The site on this target asks a binder to do two unlike things at once. Part of it is the exposed backbone of a strand, which wants another strand laid alongside it. The rest is a greasy patch of leucines, isoleucine and valine ringed by lysines and an arginine, so a binder must bury oily side chains while meeting a good deal of positive charge, with a single target acid near the strand to complicate matters. The target is a plasmid stabilization system protein from the TACK group of archaea, and the binder is a 65-residue minibinder. Everything here, shapes and binding outcomes alike, was computed by a structure prediction model; no assay has tested any of it.

Target sequence: MLAVKIHKSALKELNSLPTNMRSKILYACKSMTNDPFEGDVKPLTGLSGVFRKRVGDYRIAFSVNFAANEVLIIKIGKREKFYEEL

Starting binder: MSEEKRDKIIAALINQLINYFDNGPAEPPPPFLALFKRLIKKIKGGVLELTAEDFDDILDLGEKA

Predicted structure:
């Protein structure tokens, strides 16, 4: 099982989500403790070692340190805004 | 309890954690004090580190009496 690390900025993004999306993103983050690449995951172009997971209209940018058994949540955002701010 | 009410409790917990990052110990205790106190001990180097059990406790937050 991997630990999931969440920076303060990602916590703020999580707290800006609409009612139904916050729980869904939290469930997606929990699933990353077991398999971070489960679901709709692709590498982010131009950011080495960074992936994005799609959850509805939202995206989670993350990286994985398998040696440390850690997932780092880098950014959470709605599709358009996510790519603008990455 | 409705999903909407549960979600507001989860959002309140997350907001308290954000405030802890910015200002240190919160003056008013949150209604979920025991979980909050456990989670602030998991803040290291500007990040909150969570296990699957921690996510379960957050997600189940309004379902316990």
């Amino acid at each position: 099982m991997l630990a999931v690390k969440i920076h303060k900025s990602a916590l703020k993004e999580l707290n800006s989500l609409p009612t139904n999306m916050r729980s869904k993103i939290l469930y997606a983050c929990k699933s990353m403790t077991n398999d971070p690449f489960e679901g709709d995951v692709k590498p982010l172009t131009g950011l080495s070692g960074v992936f994005r997971k799609r959850v509805g209209d939202y995206r989670i940018a993350f990286s994985v340190n398998f040696a440390a058994n850690e997932v780092l949540i880098i950014k959470i955002g709605k599709r358009e805004k996510f790519y603008e701010e990455l | 309890m409705s999903e909407e009410k549960r979600d507001k409790i989860i959002a309140a917990l997350i907001n308290q954690l954000i405030n802890y990052f910015d200002n240190g110990p919160a003056e008013p205790p949150p209604p979920f004090l025991a979980l909050f106190k456990r989670l602030i001990k998991k803040i290291k180097g500007g990040v909150l580190e969570l296990t699957a059990e921690d996510f379960d406790d957050i997600l189940d937050l309004g379902e316990k009496a």

The starting binder, the first baseline, met the site with three elements. On its first helix, D7 paired with target R22, I14 and I18 lay over target L11, F21 covered target K8 and L11, and D22 paired with K8. Its strand, V47 to L50, ran beside target residues 3 to 7, with L48 and L50 hydrogen bonding backbone to backbone with target I6 and V4. On its third helix, F55 filled a pocket lined by target V4, I6, L26 and C29, D56 paired with target K30, and L59 rested on L26 and Y27.

The first trial made two changes on the strand, V47->L and E49->D. V47 had rested on target K5, I6 and H7; E49 had touched A3 and K5 while sitting near the like-charged E70. The predicted affinity of the V47->L, E49->D variant, set against the baseline, came out even, and the baseline stayed. L47 kept K5 and H7 and swapped I6 for L72, while D49 formed a salt bridge with K5 but lost A3. These small gains and losses probably cancelled.

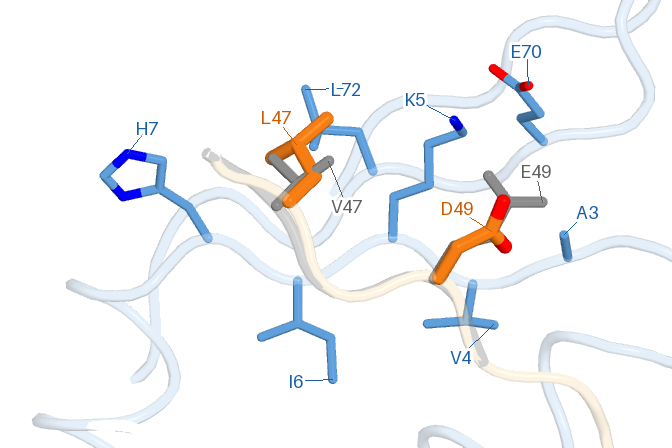
V47->L and E49->D beside target K5, I6, H7 and E70, with the old side chains gray, the new ones orange and the target's residues blue. Each close-up shows one of several predicted models, with close polar atoms joined by dashes; only those that persist from model to model count as bonds in the text.

The second trial paired E3->Y, near the start of the first helix, with L50->Y on the strand. E3 had only grazed target N20, and L50 had held V4 through its backbone. With both in place, the target was predicted to be engaged worse than by the baseline, which was kept. Y50 preserved the backbone bond, and Y3 merely brushed T19, but the binder's I14 lost L11 and its V47 lost I6. A bulky ring at 50 may have unsettled the neighboring packing, though E3->Y cannot be ruled out.

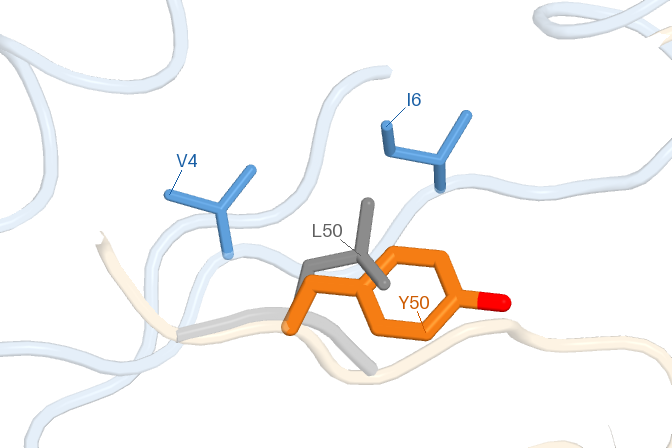
L50->Y on the binder's strand, near target V4 and I6.

The third trial carried four changes: N15->D, F21->V, L48->E and L50->M. N15 had lightly touched target N15, F21 had covered K8 and L11, L48 had bonded to I6 and rested on L11, and L50 had paired with V4. It was this four-change variant whose binding was assessed, and it was predicted to be far weaker than that of the baseline, which stood. The model settled on no reliable placement, so there were no new contacts to read. An acid in place of a leucine against target L11 is a likely suspect, but four changes came together.

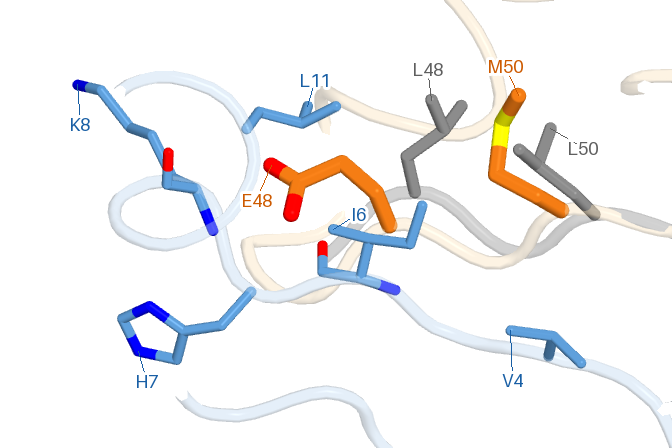
L48->E and L50->M on the strand, near target V4, I6 and L11.

The fourth trial changed E4->H and I18->R, both on the first helix. E4 had skimmed target T19; I18 had packed against L11 and K12. E4->H with I18->R, when compared with the baseline, produced equivalent predicted binding, and the baseline did not move. R18 kept K12 but gave up L11, and A11 lost its backbone bond to target N15. In return, the binder's N15 settled on target N15 and G46 gained a backbone bond with K8. Those gains may have paid for the lost greasy contact.

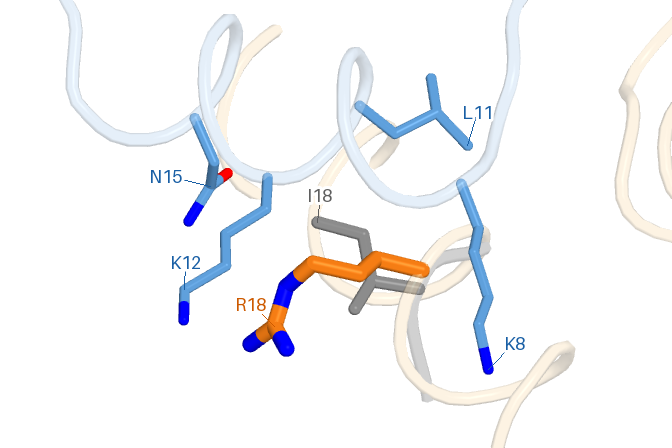
I18->R on the first helix, near target K8, L11, K12 and N15.

The fifth trial joined F21->L on the helix to L50->R on the strand. F21 had covered target K8 and L11, and L50 had bonded to V4 by its backbone. The affinity of this variant, set against the baseline, was predicted to come out far behind, so the baseline was retained. No dependable pose emerged. Putting a positive charge where a greasy strand residue had been is a plausible cause, but the two changes were not separated.

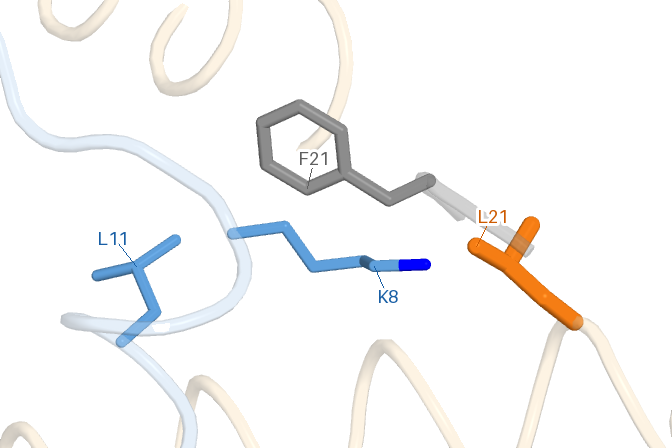
F21->L, laid onto the earlier design's pose, near target K8 and L11.

The sixth trial changed V47->Y, L48->F, A52->D and L59->Y. V47 had touched target K5, I6 and H7; L48 had bonded to I6 and covered L11; A52 had lain against K30 and T33; L59 had rested on S23, L26 and Y27. With these in place, the target was predicted to be engaged worse than by the baseline, which remained. Yet most contacts survived: Y47 added L72, F48 kept both of its partners, D52 formed a salt bridge with K30, and Y59 hydrogen bonded to the backbone of S23. Only D56 lost its packing on K30. The contacts do not account for the drop.

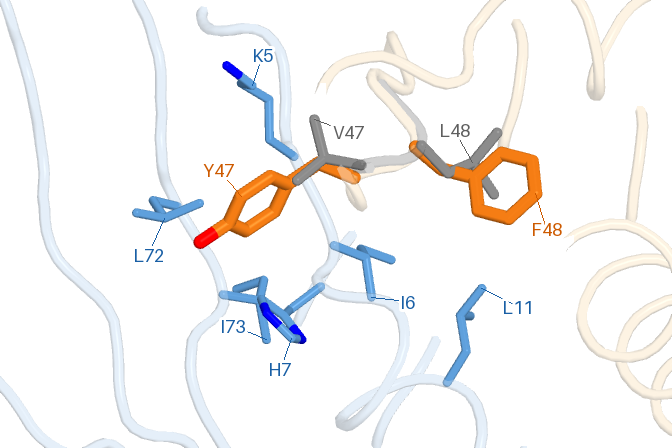
V47->Y and L48->F on the strand, near target K5, I6, H7 and L11.

The seventh trial changed E4->Q, L48->M, A52->L and F55->Y. E4 had barely met target T19, L48 had paired with I6 and covered L11, A52 had sat on K30 and T33, and F55 had filled the pocket of V4, I6, L26, C29, K30 and T33. The binding of this variant was assessed as far weaker than that of the baseline, again a prediction, and the baseline was unchanged. The model found no trustworthy arrangement. Extra bulk at 52 may have pushed the third helix away, but nothing here isolates it.

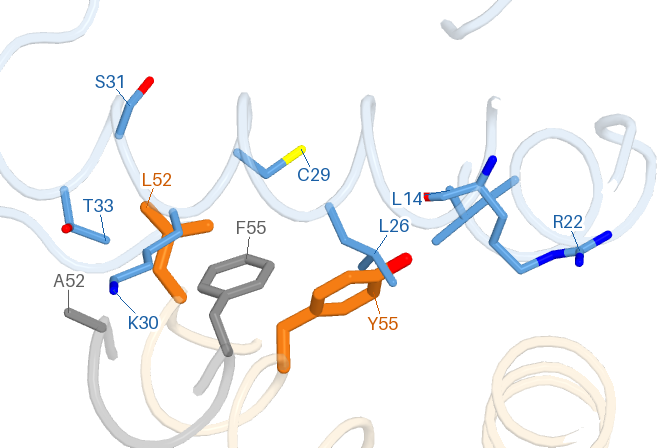
A52->L and F55->Y, laid onto the earlier design's pose, near target L26, C29, K30 and T33.

The eighth trial changed F21->Y and E49->I. F21 had covered target K8 and L11; E49 had touched A3 and K5 with E70 close by. Compared with the baseline, F21->Y with E49->I produced equivalent predicted binding, and nothing was carried forward. Y21 held K8 but not L11, and I49 held K5 but not A3. Removing the like charge near E70 may have offset those losses.

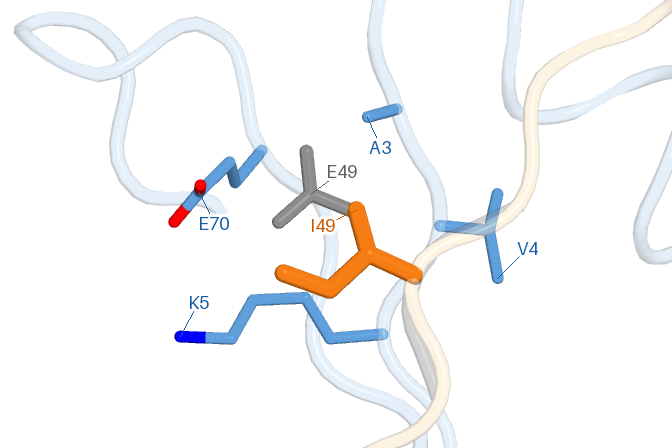
E49->I on the strand, near target A3, K5 and E70.

The ninth trial tested N15->D with F21->Y. N15 had faintly touched its namesake on the target, and F21 had again covered K8 and L11. The predicted affinity of this variant, set against the baseline, came out even, so the baseline held. D15 still only brushed target N15, and Y21 kept both K8 and L11. Tyrosine keeps an aromatic ring, which probably explains why so little shifted.

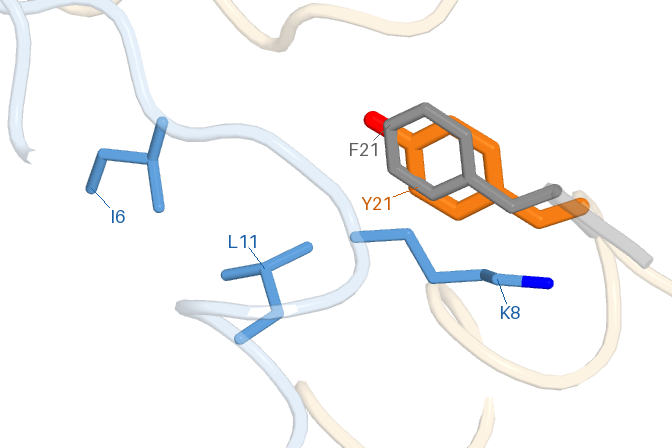
F21->Y on the first helix, near target K8 and L11.

The tenth trial changed R6->K and A52->V. R6 had lightly touched target S23 and Y27, while A52 had lain on K30 and T33. With both in place, the target was predicted to be engaged as well as by the baseline, which stayed put. K6 made no lasting contact, V52 kept both of its partners, and D56 lost its packing on K30. The modest extra bulk of valine appeared to fit without adding anything.

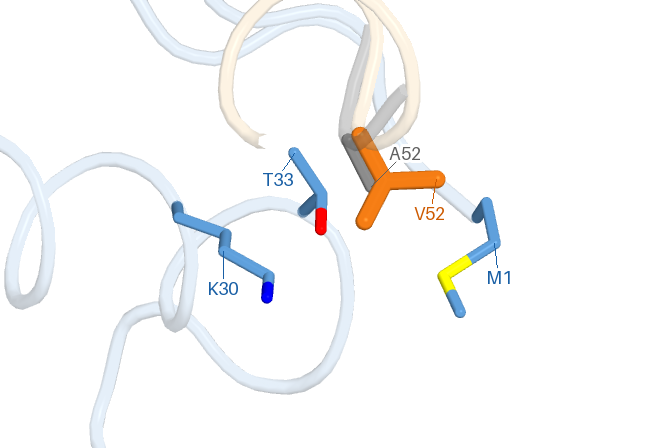
A52->V on the third helix, near target K30 and T33.

The eleventh trial put two lysines on the first helix, A11->K and N15->K. A11 had bonded through its backbone to target N15 and packed on R22; N15 had only grazed target N15. The binding of this variant was predicted to be stronger than that of the baseline, and both lysines were carried forward. K11 kept the backbone bond and the packing on R22, despite bringing a like charge close to it. K15 still only grazed target N15. The longer side chain at 11 may simply have covered more surface, though the two changes arrived together.

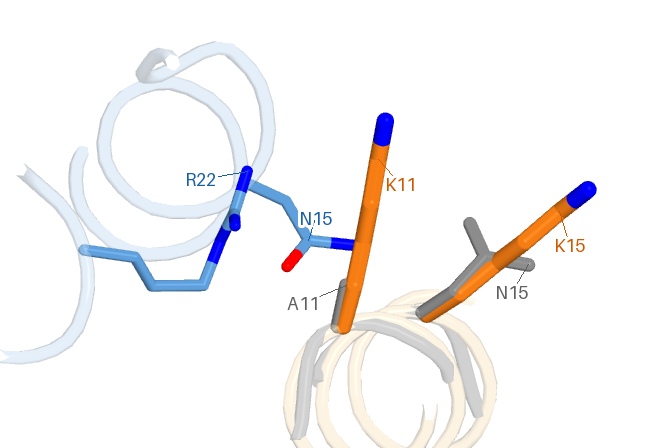
A11->K and N15->K on the first helix, near target N15 and R22.

The twelfth trial, built on that new baseline, changed F21->M on the helix and P25->E in a loop. F21 had covered target K8 and L11; P25 had touched nothing. F21->M with P25->E, when compared with the baseline, produced tighter predicted binding, and both were kept. M21 rested on the same two residues, E25 remained free of the target, K11 gained packing on N15, and G46 gained a backbone bond with K8. Methionine's flexible chain may have let neighboring parts settle more closely, though P25->E was never tested alone.

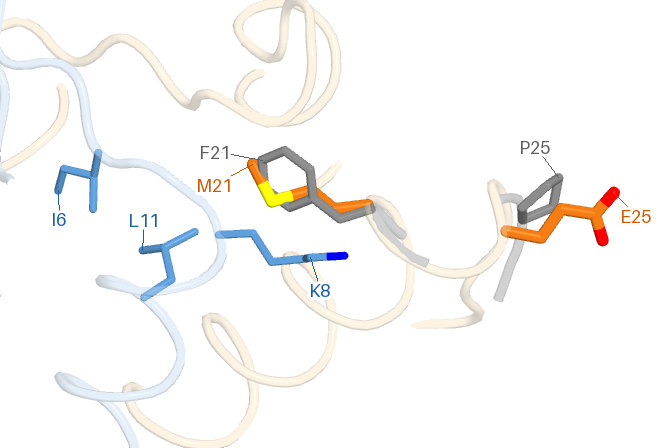
F21->M, made together with P25->E, near target K8 and L11.

The thirteenth trial changed K5->E and N19->D, both on the first helix and neither in lasting contact with the target. The predicted affinity of this variant, set against the baseline, came out even, and the baseline was left alone. E5 and D19 touched nothing either, which fits positions away from the interface.

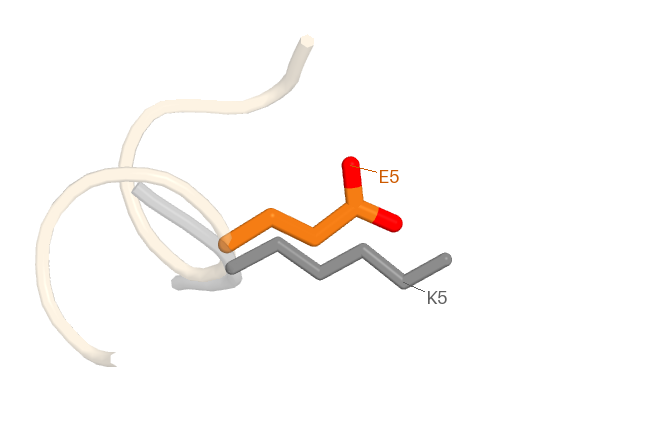
K5->E on the first helix, with no target residue close enough to be drawn.

The fourteenth trial changed K11->D and L50->M. K11 had bonded through its backbone to target N15 and packed on N15 and R22; L50 had paired with V4. With these in place, the target was predicted to be engaged far worse than by the baseline, which was kept. D11 hydrogen bonded to N15 but no longer covered R22. M50 kept its backbone bond and even added I6, while I14 lost L11. Aspartate's short side chain covers less than lysine's, a possible part of the reason, but L50->M was present too.

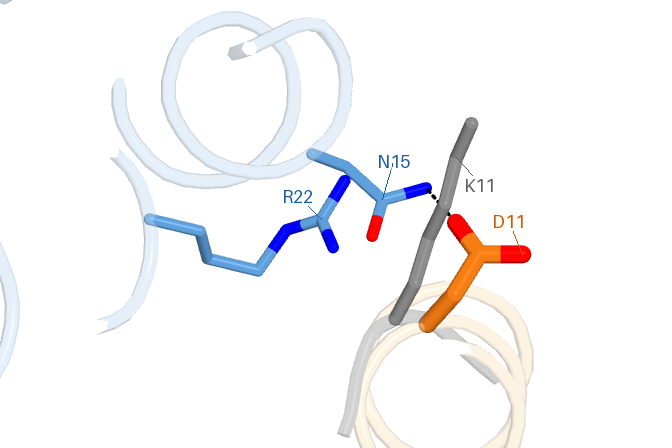
K11->D on the first helix, near target N15 and R22.

The fifteenth trial changed I14->L, P31->S, L61->V and K64->N. I14 had packed on target L11, L14 and N15; the other three, all in loops, had touched nothing. It was this variant whose binding was predicted to be stronger than that of the baseline, and all four changes were carried forward. L14 kept target L14 and N15 but let go of L11, while D22 added a salt bridge with K12 and A52 packed on K30. The added charge pairing may have helped, but no single change can be credited.

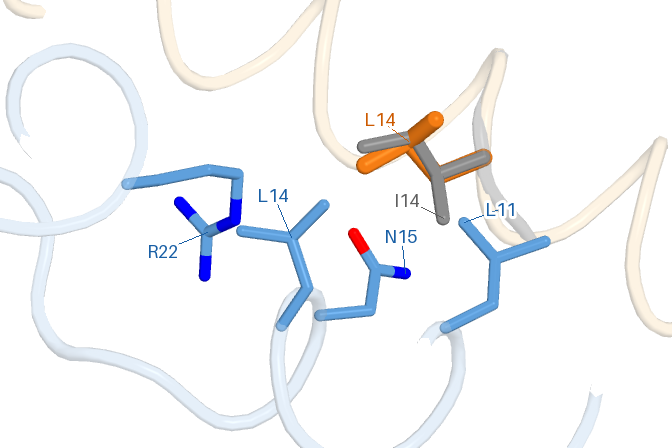
I14->L on the first helix, near target L11, L14 and N15.

The sixteenth trial changed E3->D and E4->A at the start of the first helix. E3 had no lasting contact, and E4 only skimmed target T19. E3->D with E4->A, compared with the baseline, produced equivalent predicted binding, and the baseline stayed. The contacts were as slight as before, which probably explains the result.

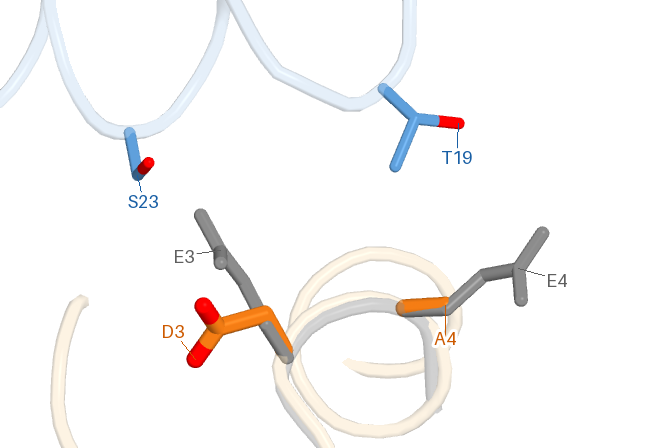
E3->D and E4->A at the start of the first helix, near target T19 and S23.

The seventeenth trial changed K8->R, K15->N, F32->L and I40->R. Only K15 had met the target, in a light touch on N15. The predicted affinity of this variant, set against the baseline, came out even, and K15 stayed in place. N15 now hydrogen bonded to target N15, while the other three remained clear of the target. One polar contact at the edge of the site probably counted for little.

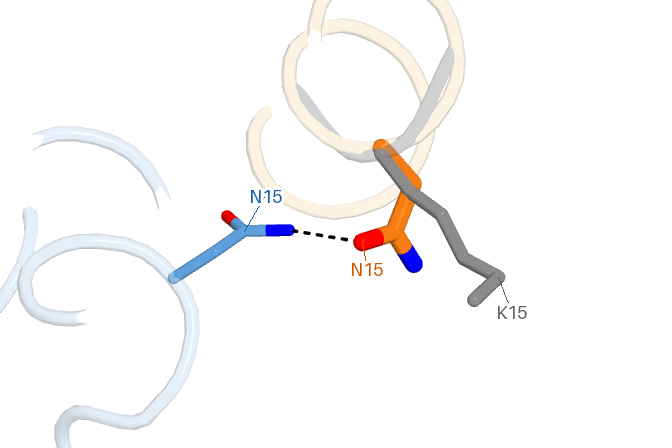
K15->N on the first helix, near target N15.

The eighteenth trial changed L17->M and L50->N. L17 had lightly touched target L11, and L50 had bonded to V4 by its backbone. With both in place, the target was predicted to be engaged far worse than by the baseline, which was not replaced. No credible pose came back. A polar side chain replacing a greasy one at 50 is a reasonable suspect, but L17->M shares the doubt.

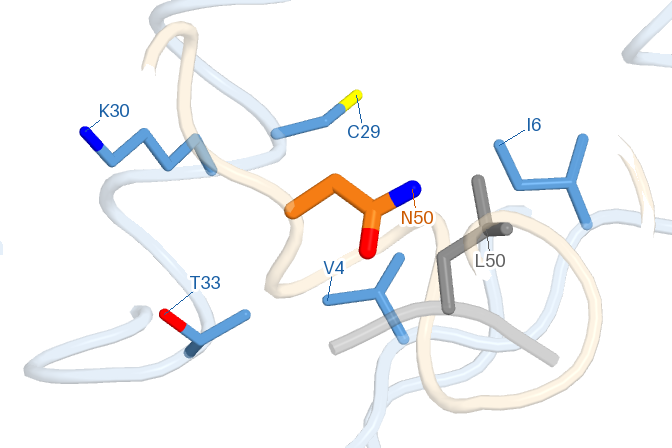
L50->N, laid onto the earlier design's pose, near target V4, I6 and K30.

The overall best was therefore the fifteenth trial's design, carrying A11->K, N15->K, F21->M, P25->E, I14->L, P31->S, L61->V and K64->N. It was predicted to bind far better than the starting binder.

Final binder: MSEEKRDKIIKALLKQLINYMDNGEAEPPPSFLALFKRLIKKIKGGVLELTAEDFDDILDVGENA

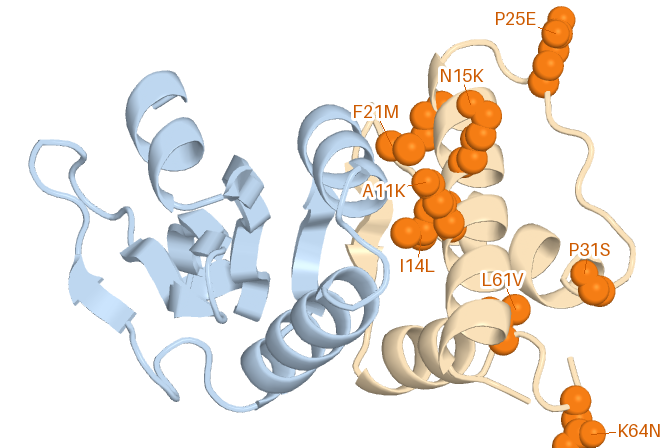
The whole final complex, with the target pale blue, the binder pale orange and the side chains that differ from the start shown as orange spheres.

What this target wants, as far as the predictions show, is a greasy strand laid against its own, flanked by helices that combine oily contacts with well-placed acids. The predictions favor leaving L50 as leucine: every variant with tyrosine, methionine, arginine or asparagine there fell behind, always with companion changes. Its backbone bond survived in some of those losers, so that bond alone is not enough. L48 also looks best kept, since glutamate, phenylalanine and methionine all appeared in losing combinations. Positions 47 and 49 were more forgiving, with V47->L, E49->D and E49->I all appearing in variants that held even.

On the first helix, the predictions favor a long side chain at 11 over aspartate, and methionine at 21, where tyrosine also held level. Leucine at 14 belonged to a winning set, without proof that it was the cause. D7 and D22 were never changed, and their pairing with target R22, K8 and K12 suits this positive rim. On the third helix, F55 and D56 are worth keeping for the greasy pocket and for K30, with a small residue at 52: alanine or valine rather than leucine or aspartate, both of which came in losing groups. Position 15 and the far loops seem freer to vary. Above all, the predictions advise against placing charge or polarity on the strand at 48 or 50, and against altering several core contacts at once.